# Designing a minibinder against TsaE

The target is TsaE, a tRNA threonylcarbamoyladenosine biosynthesis protein from Alphaproteobacteria. Its binding site spans strands, loops and helices, mixing hydrophobic side chains with many acidic ones.

Target sequence: MTKPPLPIPPDVSAKPPPRPSVEPPVRSPFSCTLSSAEDTTGLAQRIAQQLHPGDCLLLEGPIGAGKTHFSRSLIQSLMDSPEDVPSPTFTLVQTYDVSAGELWHADLYRLSSLDEIEELGLIDAFDDAICLIEWPDRLAELTPPQALHLTLALDPSDEDARQLTLTWSDPRWQSLLDAIGPKIAGEIPHD

Starting binder, 91 residues: DRRERIRERLLEFLERLEEFFEERGHKDNVEYVRKFREELEEAEENGEDFEDFIEDKMRKLVIKLARNSNREDRRVIFRLQREFIREIDRD

This is the structural model for those sequences.
């Protein structure tokens, strides 16, 4: 006595595909503008949510380009109770136990020799921890080949803006950037 | 005034390192910390620039302690160092 089931509506043929959610994957190198420090913070927070031990970010750019602000924002977003994150310029490394695991924040500007990197245990940390490395050209041949390069540059036309370039070769980073979605440069994602 | 506050925080950092290594029975690292204190006092008596001393010698001490430590103990060394830096950055 039940009414015969309707034929399946032309489900796939009648429904428009979901929009706008599917954009092409970002490609290396990827460039965009961060319009404000808040955009830098938002990017740091979105990247942080996808990090796990073994991930290494190499933060490049001149003094004042926002490397430490990015690092601080990222680290604070992973803390249960945000604390001040001091610059590691004089200490070379500072470590944190965050929700994603162990995190190493390094500033290699004052590095005296590559032996110091090994003696501090940073080489092992590339395999076992999340690493944020400022002034990474000092790593020279010790540079992890799987790292994400994040270059910040000042925007001469806008004091509040920064030019961002992301460069990678490891498909891990393609997966991460796909997971954070189309708003790499802009809006904080809604939950 | 600022110099004296930084000096007090440095001595506190060294004391926490020494206590940590004493509890671990790590006699070599205890001796390195004690030797650093002696070097600090000698540098002050000789009128050496305090900031130059800290910038150069503290980093070398921390690297030496880390080289002689396992991974778990290095985490403590770096945590104590971060706390010291945070304390002196507050003003």
């Amino acid at each position: 006595m039940t009414k015969p089931p309707l034929p399946i509506p032309p489900d796939v043929s009648a429904k428009p595909p979901p929009r706008p959610s599917v954009e092409p994957p970002v490609r290396s190198p990827f460039s965009c503008t961060l319009s404000s420090a808040e955009d830098t913070t938002g990017l740091a927070q979105r990247i942080a949510q996808q990090l796990h031990p073994g991930d290494c970010l190499l933060l490049e750019g001149p003094i004042g380009a926002g490397k430490t602000h990015f690092s601080r924002s990222l680290i604070q977003s992973l803390m249960d109770s945000p604390e001040d994150v001091p610059s590691p310029t004089f200490t070379l490394v500072q470590t944190y136990d965050v929700s994603a695991g162990e995190l190493w924040h390094a500033d290699l500007y004052r590095l005296s020799s590559l032996d110091e990197i090994e003696e501090l245990g940073l080489i092992d940390a590339f395999d076992d921890a999340i690493c944020l490395i400022e002034w990474p050209d000092r790593l020279a041949e010790l540079t992890p080949p799987q790292a994400l390069h994040l270059t910040l540059a000042l925007d001469p036309s806008d004091e509040d803006a920064r030019q961002l370039t992301l460069t990678w070769s490891d498909p891990r980073w393609q997966s991460l950037l796909d997971a954070i979605g189309p708003k790499i440069a802009g809006e904080i994602p809604h939950d | 005034d600022r110099r004296e506050r930084i000096r007090e925080r440095l001595l506190e950092f060294l004391e926490r390192l020494e206590e940590f290594f004493e509890e671990r029975g790590h006699k070599d690292n205890v001796e390195y910390v004690r030797k650093f204190r002696e070097e600090l006092e000698e540098a002050e008596e000789n009128g050496e620039d305090f900031e130059d001393f800290i910038e150069d010698k503290m980093r070398k001490l921390v690297i030496k302690l880390a080289r002689n430590s396992n991974r778990e103990d290095r985490r403590v060394i770096f945590r104590l160092q971060r706390e010291f830096i945070r304390e002196i950055d507050r003003d």

The binder meets this site with helices 3 and 4. Every structure and outcome here is computed, and none has been checked by experiment. Each round mutates the incumbent, the best design so far. Target residues are identified as such, and all others belong to the binder.

## Round 1: Glu55→Ala

The predicted effect of Glu55→Ala is that binding gets neither stronger nor weaker. In helix 3, both glutamate and alanine rest against target Phe90, so this contact seems not to need a long, charged side chain. The starting design stays.

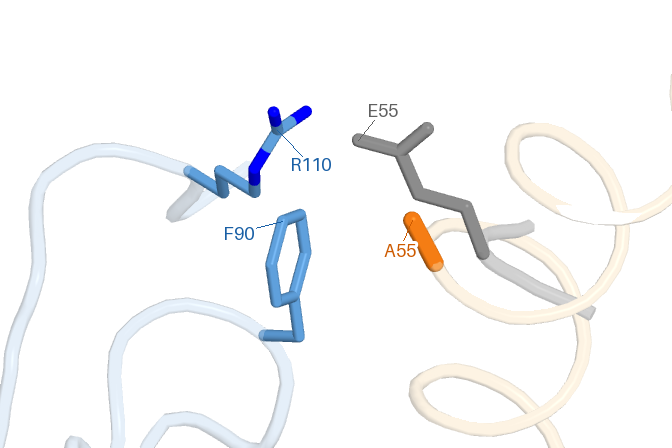
Glu55→Ala near target Phe90 and Arg110, with the old side chain gray, the new one orange and target residues blue. These views use one predicted model apiece and draw its polar contacts as dashes; a bond that most other predictions lack is treated as absent in the text.

## Round 2: Val62→Glu

Once Val62→Glu is in the sequence, predicted affinity is higher. Valine, in helix 3, has no consistent partner. Glutamate reaches target Thr91, Leu92 and Leu120 and hydrogen bonds to the backbone of target Leu92 and Val93. Ile54 and Met58 also settle against target Phe90.

Exposed backbone NH groups at a strand edge are good partners for a carboxylate, which may explain why an acid suits this otherwise acidic site. Glu62 is carried forward.

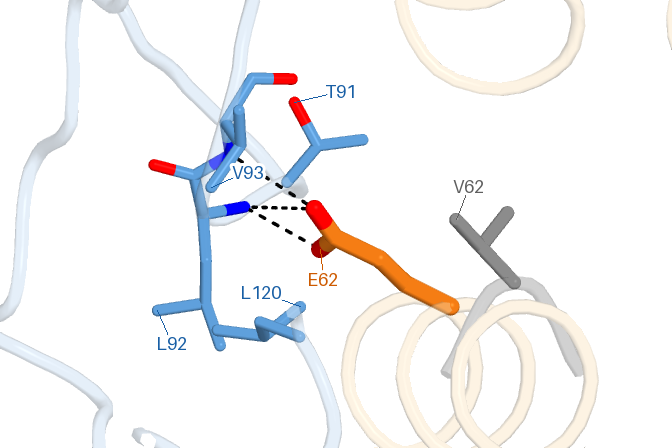
Val62→Glu with target Thr91, Leu92, Val93 and Leu120.

## Round 3: Met58→Leu, Ile63→Tyr

Swapped into the incumbent, these helix 3 mutations are predicted to impair binding severely. Met58 normally touches target Phe90, and Ile63 fits against target Leu92, Glu116 and Leu120. The mutant cannot be placed reliably, so its contacts are unknown. Tyrosine may be too bulky, but either mutation could be responsible, and both are dropped.

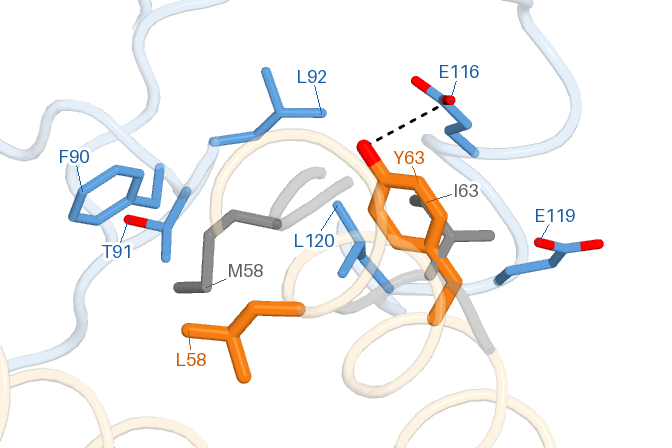
Met58→Leu and Ile63→Tyr with target Phe90, Leu92, Glu116 and Leu120.

## Round 4: Glu55→Gln, Arg75→Gln, Arg86→Asp, Ile88→Arg

With these mutations, the binder is expected to fall far short of the incumbent. Gln55 replaces a salt bridge to target Arg110 with a hydrogen bond. In helix 4, position 75 gives up salt bridges to target Asp97 and Glu102, and position 86 loses its bridge to target Glu83. Arg88 lies against target Pro86, whereas isoleucine touched target Phe90.

A poorer charge match and lost hydrophobic packing may both contribute. None of the mutations is kept.

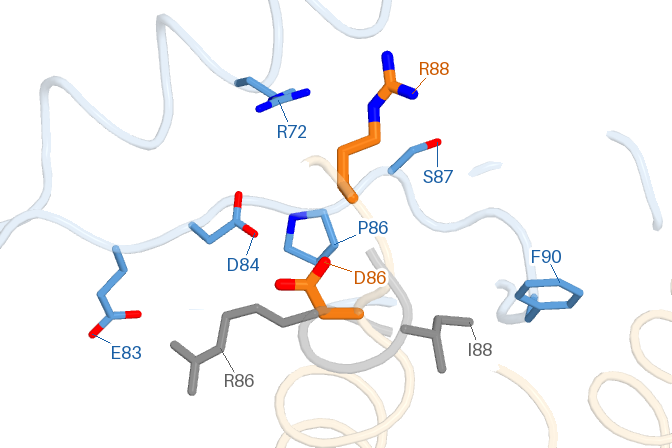
Arg86→Asp and Ile88→Arg with target Glu83, Asp84, Pro86 and Phe90.

## Round 5: Glu62→Arg, Arg67→Asn, Phe78→Tyr, Ile85→Gln

The modelled effect of this set is much weaker binding. No dependable pose emerges, so only the old contacts offer clues. Arginine cannot accept hydrogen bonds as the Glu62 side chain does, and asparagine cannot reproduce the salt bridge from Arg67 to target Glu119. The other mutations bring polar groups to positions that face target Trp104 and Phe90. The incumbent stands.

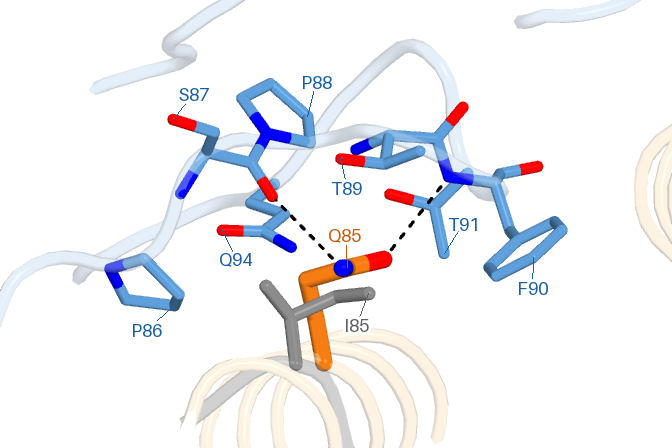
Ile85→Gln with target Pro86, Thr89, Phe90 and Thr91.

## Round 6: Arg59→Lys, Glu62→Gln, Arg74→Pro, Ile85→Leu

Once these mutations are in place, computed affinity is far lower. Lys59 lacks arginine's salt bridge to target Glu116, and Gln81 loses its hydrogen bond to the backbone of target Val93. Yet Gln62 keeps the backbone bonds that glutamate made, and Leu85 still touches target Pro86 and Phe90.

The contacts hardly explain so large a loss. Arg74 only grazes the target, but proline there could distort helix 4. The set is discarded.

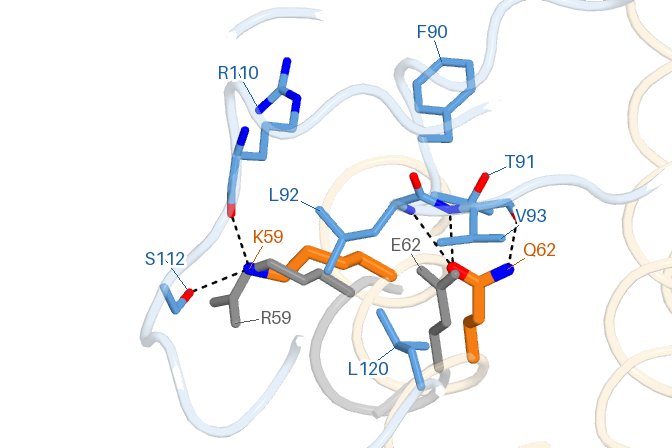
Arg59→Lys and Glu62→Gln with target Phe90, Leu92, Val93 and Arg110.

## Round 7: Arg59→Gln

Introduced into the incumbent, Arg59→Gln does not appreciably alter predicted binding. Glutamine still lies against target Leu92 and Arg110 and bonds to the latter's backbone. The salt bridge to target Glu116 and hydrogen bond to target Ser112 disappear, suggesting that neither is essential. Arg59 stays.

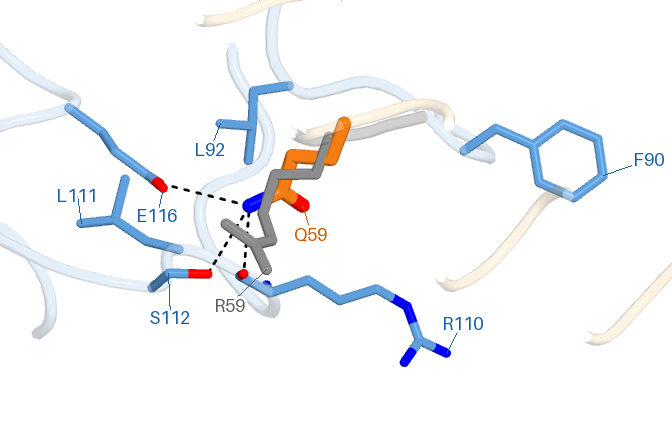
Arg59→Gln with target Leu92, Arg110, Ser112 and Glu116.

## Round 8: Arg86→Lys

With Arg86→Lys, the binder is predicted to perform like the incumbent. Lysine loses touch with target Asp84 but preserves the salt bridge to target Glu83 and the contact with target Pro86. Either positive side chain appears to serve, and Arg86 is retained.

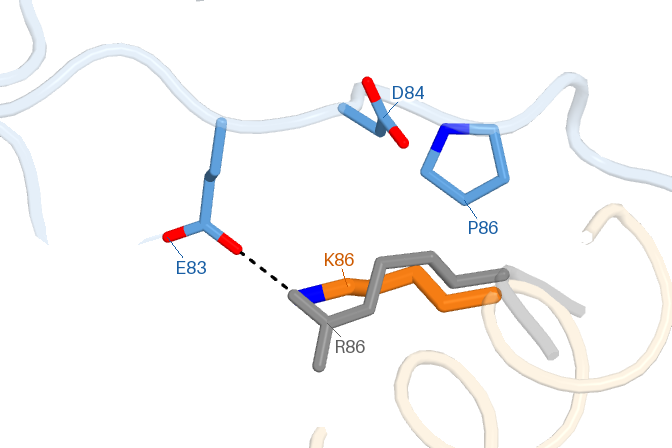
Arg86→Lys with target Glu83, Asp84 and Pro86.

## Round 9: Glu62→His, Phe78→Leu, Arg79→Gln, Arg82→His

The expected effect of these mutations is that binding gets far weaker. In the incumbent, Glu62 and Arg82 both hydrogen bond to the target backbone, the latter at target Thr95. Arg79 pairs with target Asp97, and Phe78 covers a largely hydrophobic patch. Disturbing so many anchors together plausibly causes the loss, but the mutant has no trustworthy pose to inspect. Nothing is carried forward.

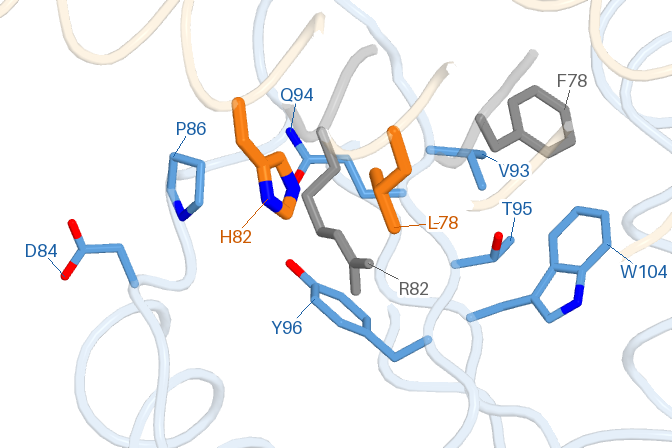
Arg82→His and Phe78→Leu with target Val93, Thr95, Tyr96 and Trp104.

## Round 10: Glu55→Ala, Asp89→Glu

Once this pair is in the sequence, modelled affinity is higher. Asp89, near the end of helix 4, touches target Pro86 and bonds to the backbone of target Ser87. The longer glutamate does both and also bonds to that serine's side chain. Ala55 gives up the salt bridge to target Arg110, but Asp52 takes it over, while Arg90 pairs with target Asp84.

Glu55→Ala was neutral in round 1, which points toward Glu89, although the background differed. Both mutations join the incumbent.

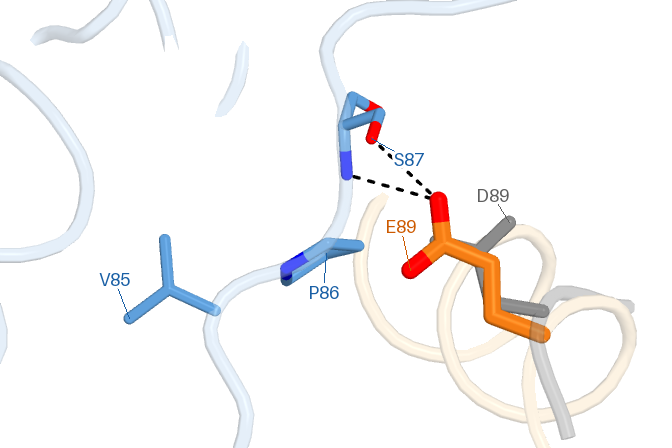
Asp89→Glu with target Val85, Pro86 and Ser87.

## Round 11: Arg75→Lys

Swapped into the new incumbent, Arg75→Lys leaves computed binding about the same. Arginine forms a salt bridge with target Glu102, which lysine only brushes. The bridges from Arg79 to target Asp97 and Arg90 to target Asp84 also vanish. Such pairs may contribute little because water competes for their charges. Arg75 remains.

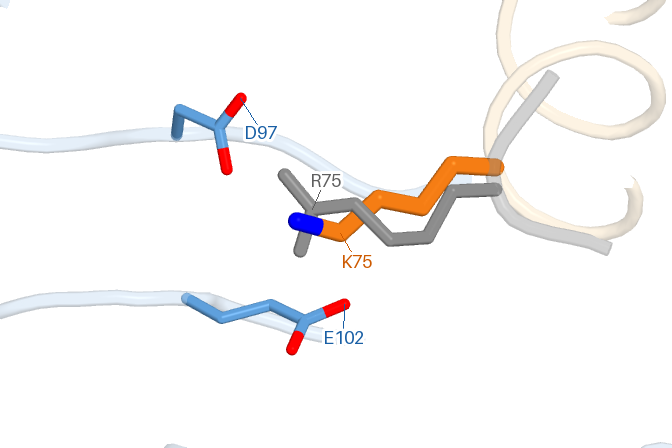
Arg75→Lys with target Asp97 and Glu102.

## Round 12: Ile63→Val

With Ile63→Val, the binder is expected to match the incumbent. Valine keeps contact with target Glu116 and Leu120 and trades target Leu92 for target Glu119. A slightly smaller branched hydrophobe apparently fits just as well. The incumbent keeps Ile63.

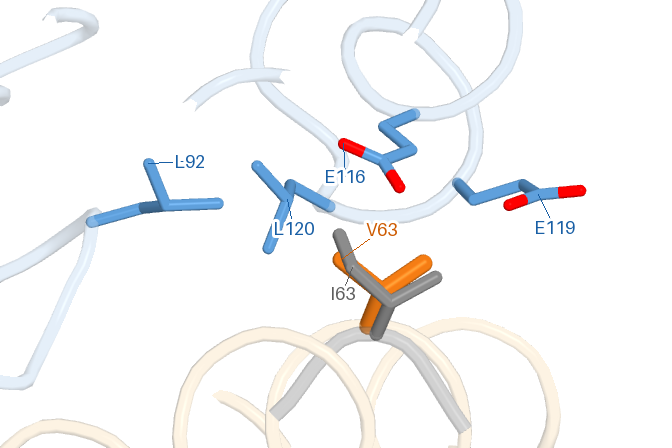
Ile63→Val with target Leu92, Glu116, Glu119 and Leu120.

## Round 13: Ala66→Lys

The predicted effect of Ala66→Lys is much weaker binding. Alanine, in helix 3, sits against target Leu120, whereas lysine bonds to the backbone of target Val93. Ala55 also parts from target Phe90, and Arg59 from target Arg110. A long, charged side chain probably does not fit this close hydrophobic contact and shifts the helix. Ala66 stays.

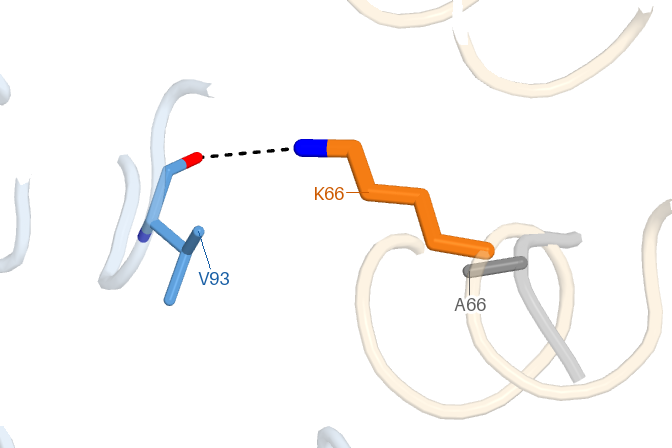
Ala66→Lys near target Val93, with the old binder laid onto the new pose.

## Round 14: Phe78→Leu

Once Phe78→Leu is made alone, predicted affinity is essentially unchanged. Phenylalanine touches target Val93, Thr95, Trp104 and Leu120, while leucine reaches only the threonine. New contacts may compensate, including Ile6 against target Phe90 and a hydrogen bond from Arg74 to the backbone of target Leu120.

Ala55 and Arg59 lose the same contacts as in round 13, suggesting that the penalty there arises nearer position 66 itself. Phe78 is retained.

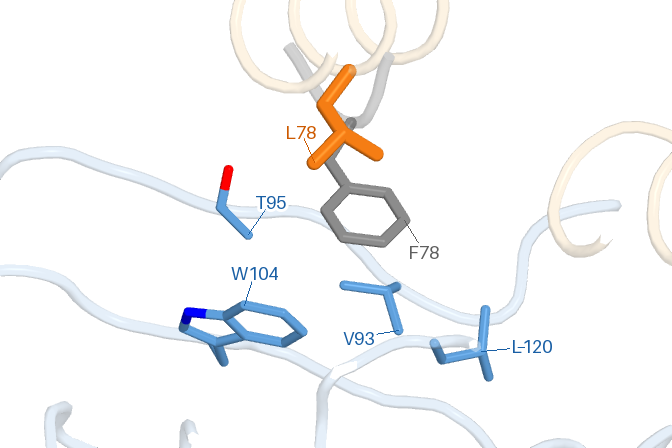
Phe78→Leu with target Val93, Thr95, Trp104 and Leu120.

## Round 15: Met58→Leu, Phe78→Leu, Arg86→Tyr, Glu89→Ile

Placed in the incumbent, these mutations sharply impair modelled binding. Leu58 still meets target Phe90, and Leu78 again touches only target Thr95. Tyr86 loses the salt bridge to target Glu83, Ile89 loses the hydrogen bonds to target Ser87, and Ala66 leaves target Leu120.

Since Leu78 is tolerated alone, the lost polar contacts at the end of helix 4 are plausible causes, though neither is isolated. The incumbent holds.

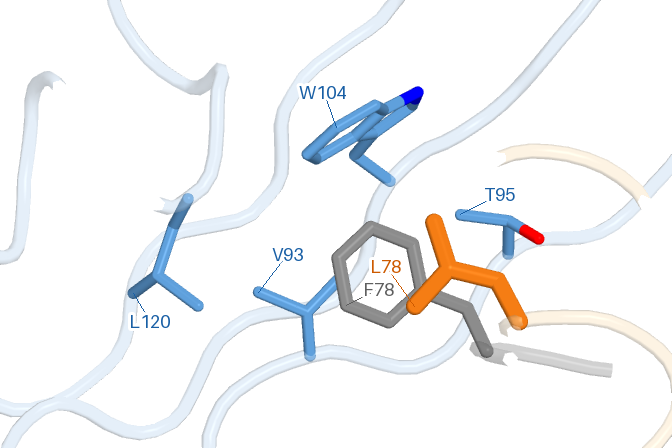
Phe78→Leu, one mutation of this set, with target Val93, Thr95, Trp104 and Leu120.

## Round 16: Ala43→Asn, Arg74→Lys, Gln81→Ala, Ile85→Ala

With these mutations, the binder is predicted to outperform the incumbent. Loop position 43 has no lasting target contact before or after. Lys74 settles against target Leu120 and Gly121, which arginine only skimmed, and Arg71 gains contact with target Trp104. Ala81 gives up a hydrogen bond to the backbone of target Val93, while Ala85 keeps target Pro86 but releases target Phe90 and Thr91.

Smaller side chains may let helix 4 seat better, but the contacts do not clearly explain the gain. All four mutations are carried forward.

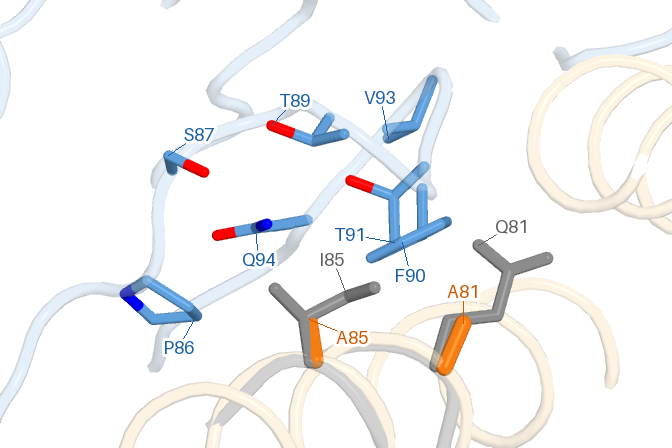
Gln81→Ala and Ile85→Ala with target Pro86, Phe90, Thr91 and Val93.

## The final design

The best design comes from round 16 and is predicted to bind far better than the start. It carries Ala43→Asn, Glu55→Ala, Val62→Glu, Arg74→Lys, Gln81→Ala, Ile85→Ala and Asp89→Glu.

Final sequence: DRRERIRERLLEFLERLEEFFEERGHKDNVEYVRKFREELEENEENGEDFEDFIADKMRKLEIKLARNSNREDKRVIFRLAREFAREIERD

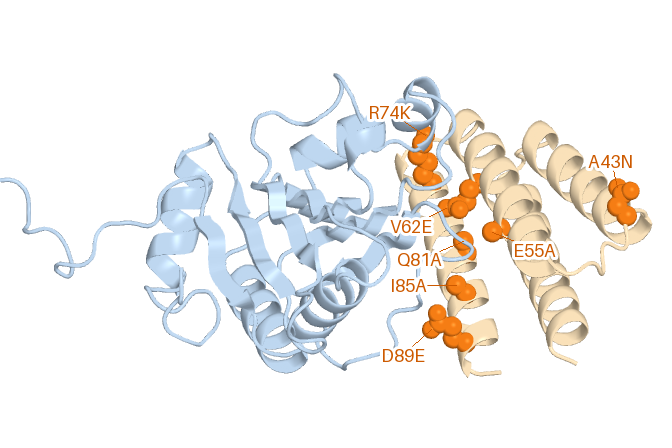
The final complex, with the target pale blue, the binder pale orange and side chains that differ from the start as orange spheres.

## What this target wants from a binder

The predictions favor side chains that hydrogen bond to the target's exposed backbone. Glu62, at target Leu92 and Val93, is the best supported. Arg82 reaches target Thr95 in the same way, and Glu89 reaches target Ser87.

They also favor compact hydrophobic residues near target Leu120: alanine at 66 and isoleucine or valine at 63. Position 78 accepts phenylalanine or leucine, while Ile54, Ala55, Phe84 and Ile88 surround target Phe90. Alanines at 81 and 85 are favored as part of a set that includes Lys74.

Positive residues at 59, 67, 71, 75, 79 and 86 complement the target's acids, although several of their salt bridges seem dispensable. The clearest thing to avoid is lysine at 66. On weaker evidence from combined mutations, the predictions also discourage replacing Glu62, placing tyrosine at 63 or proline within helix 4, and removing several charged or hydrogen-bonding contacts at once.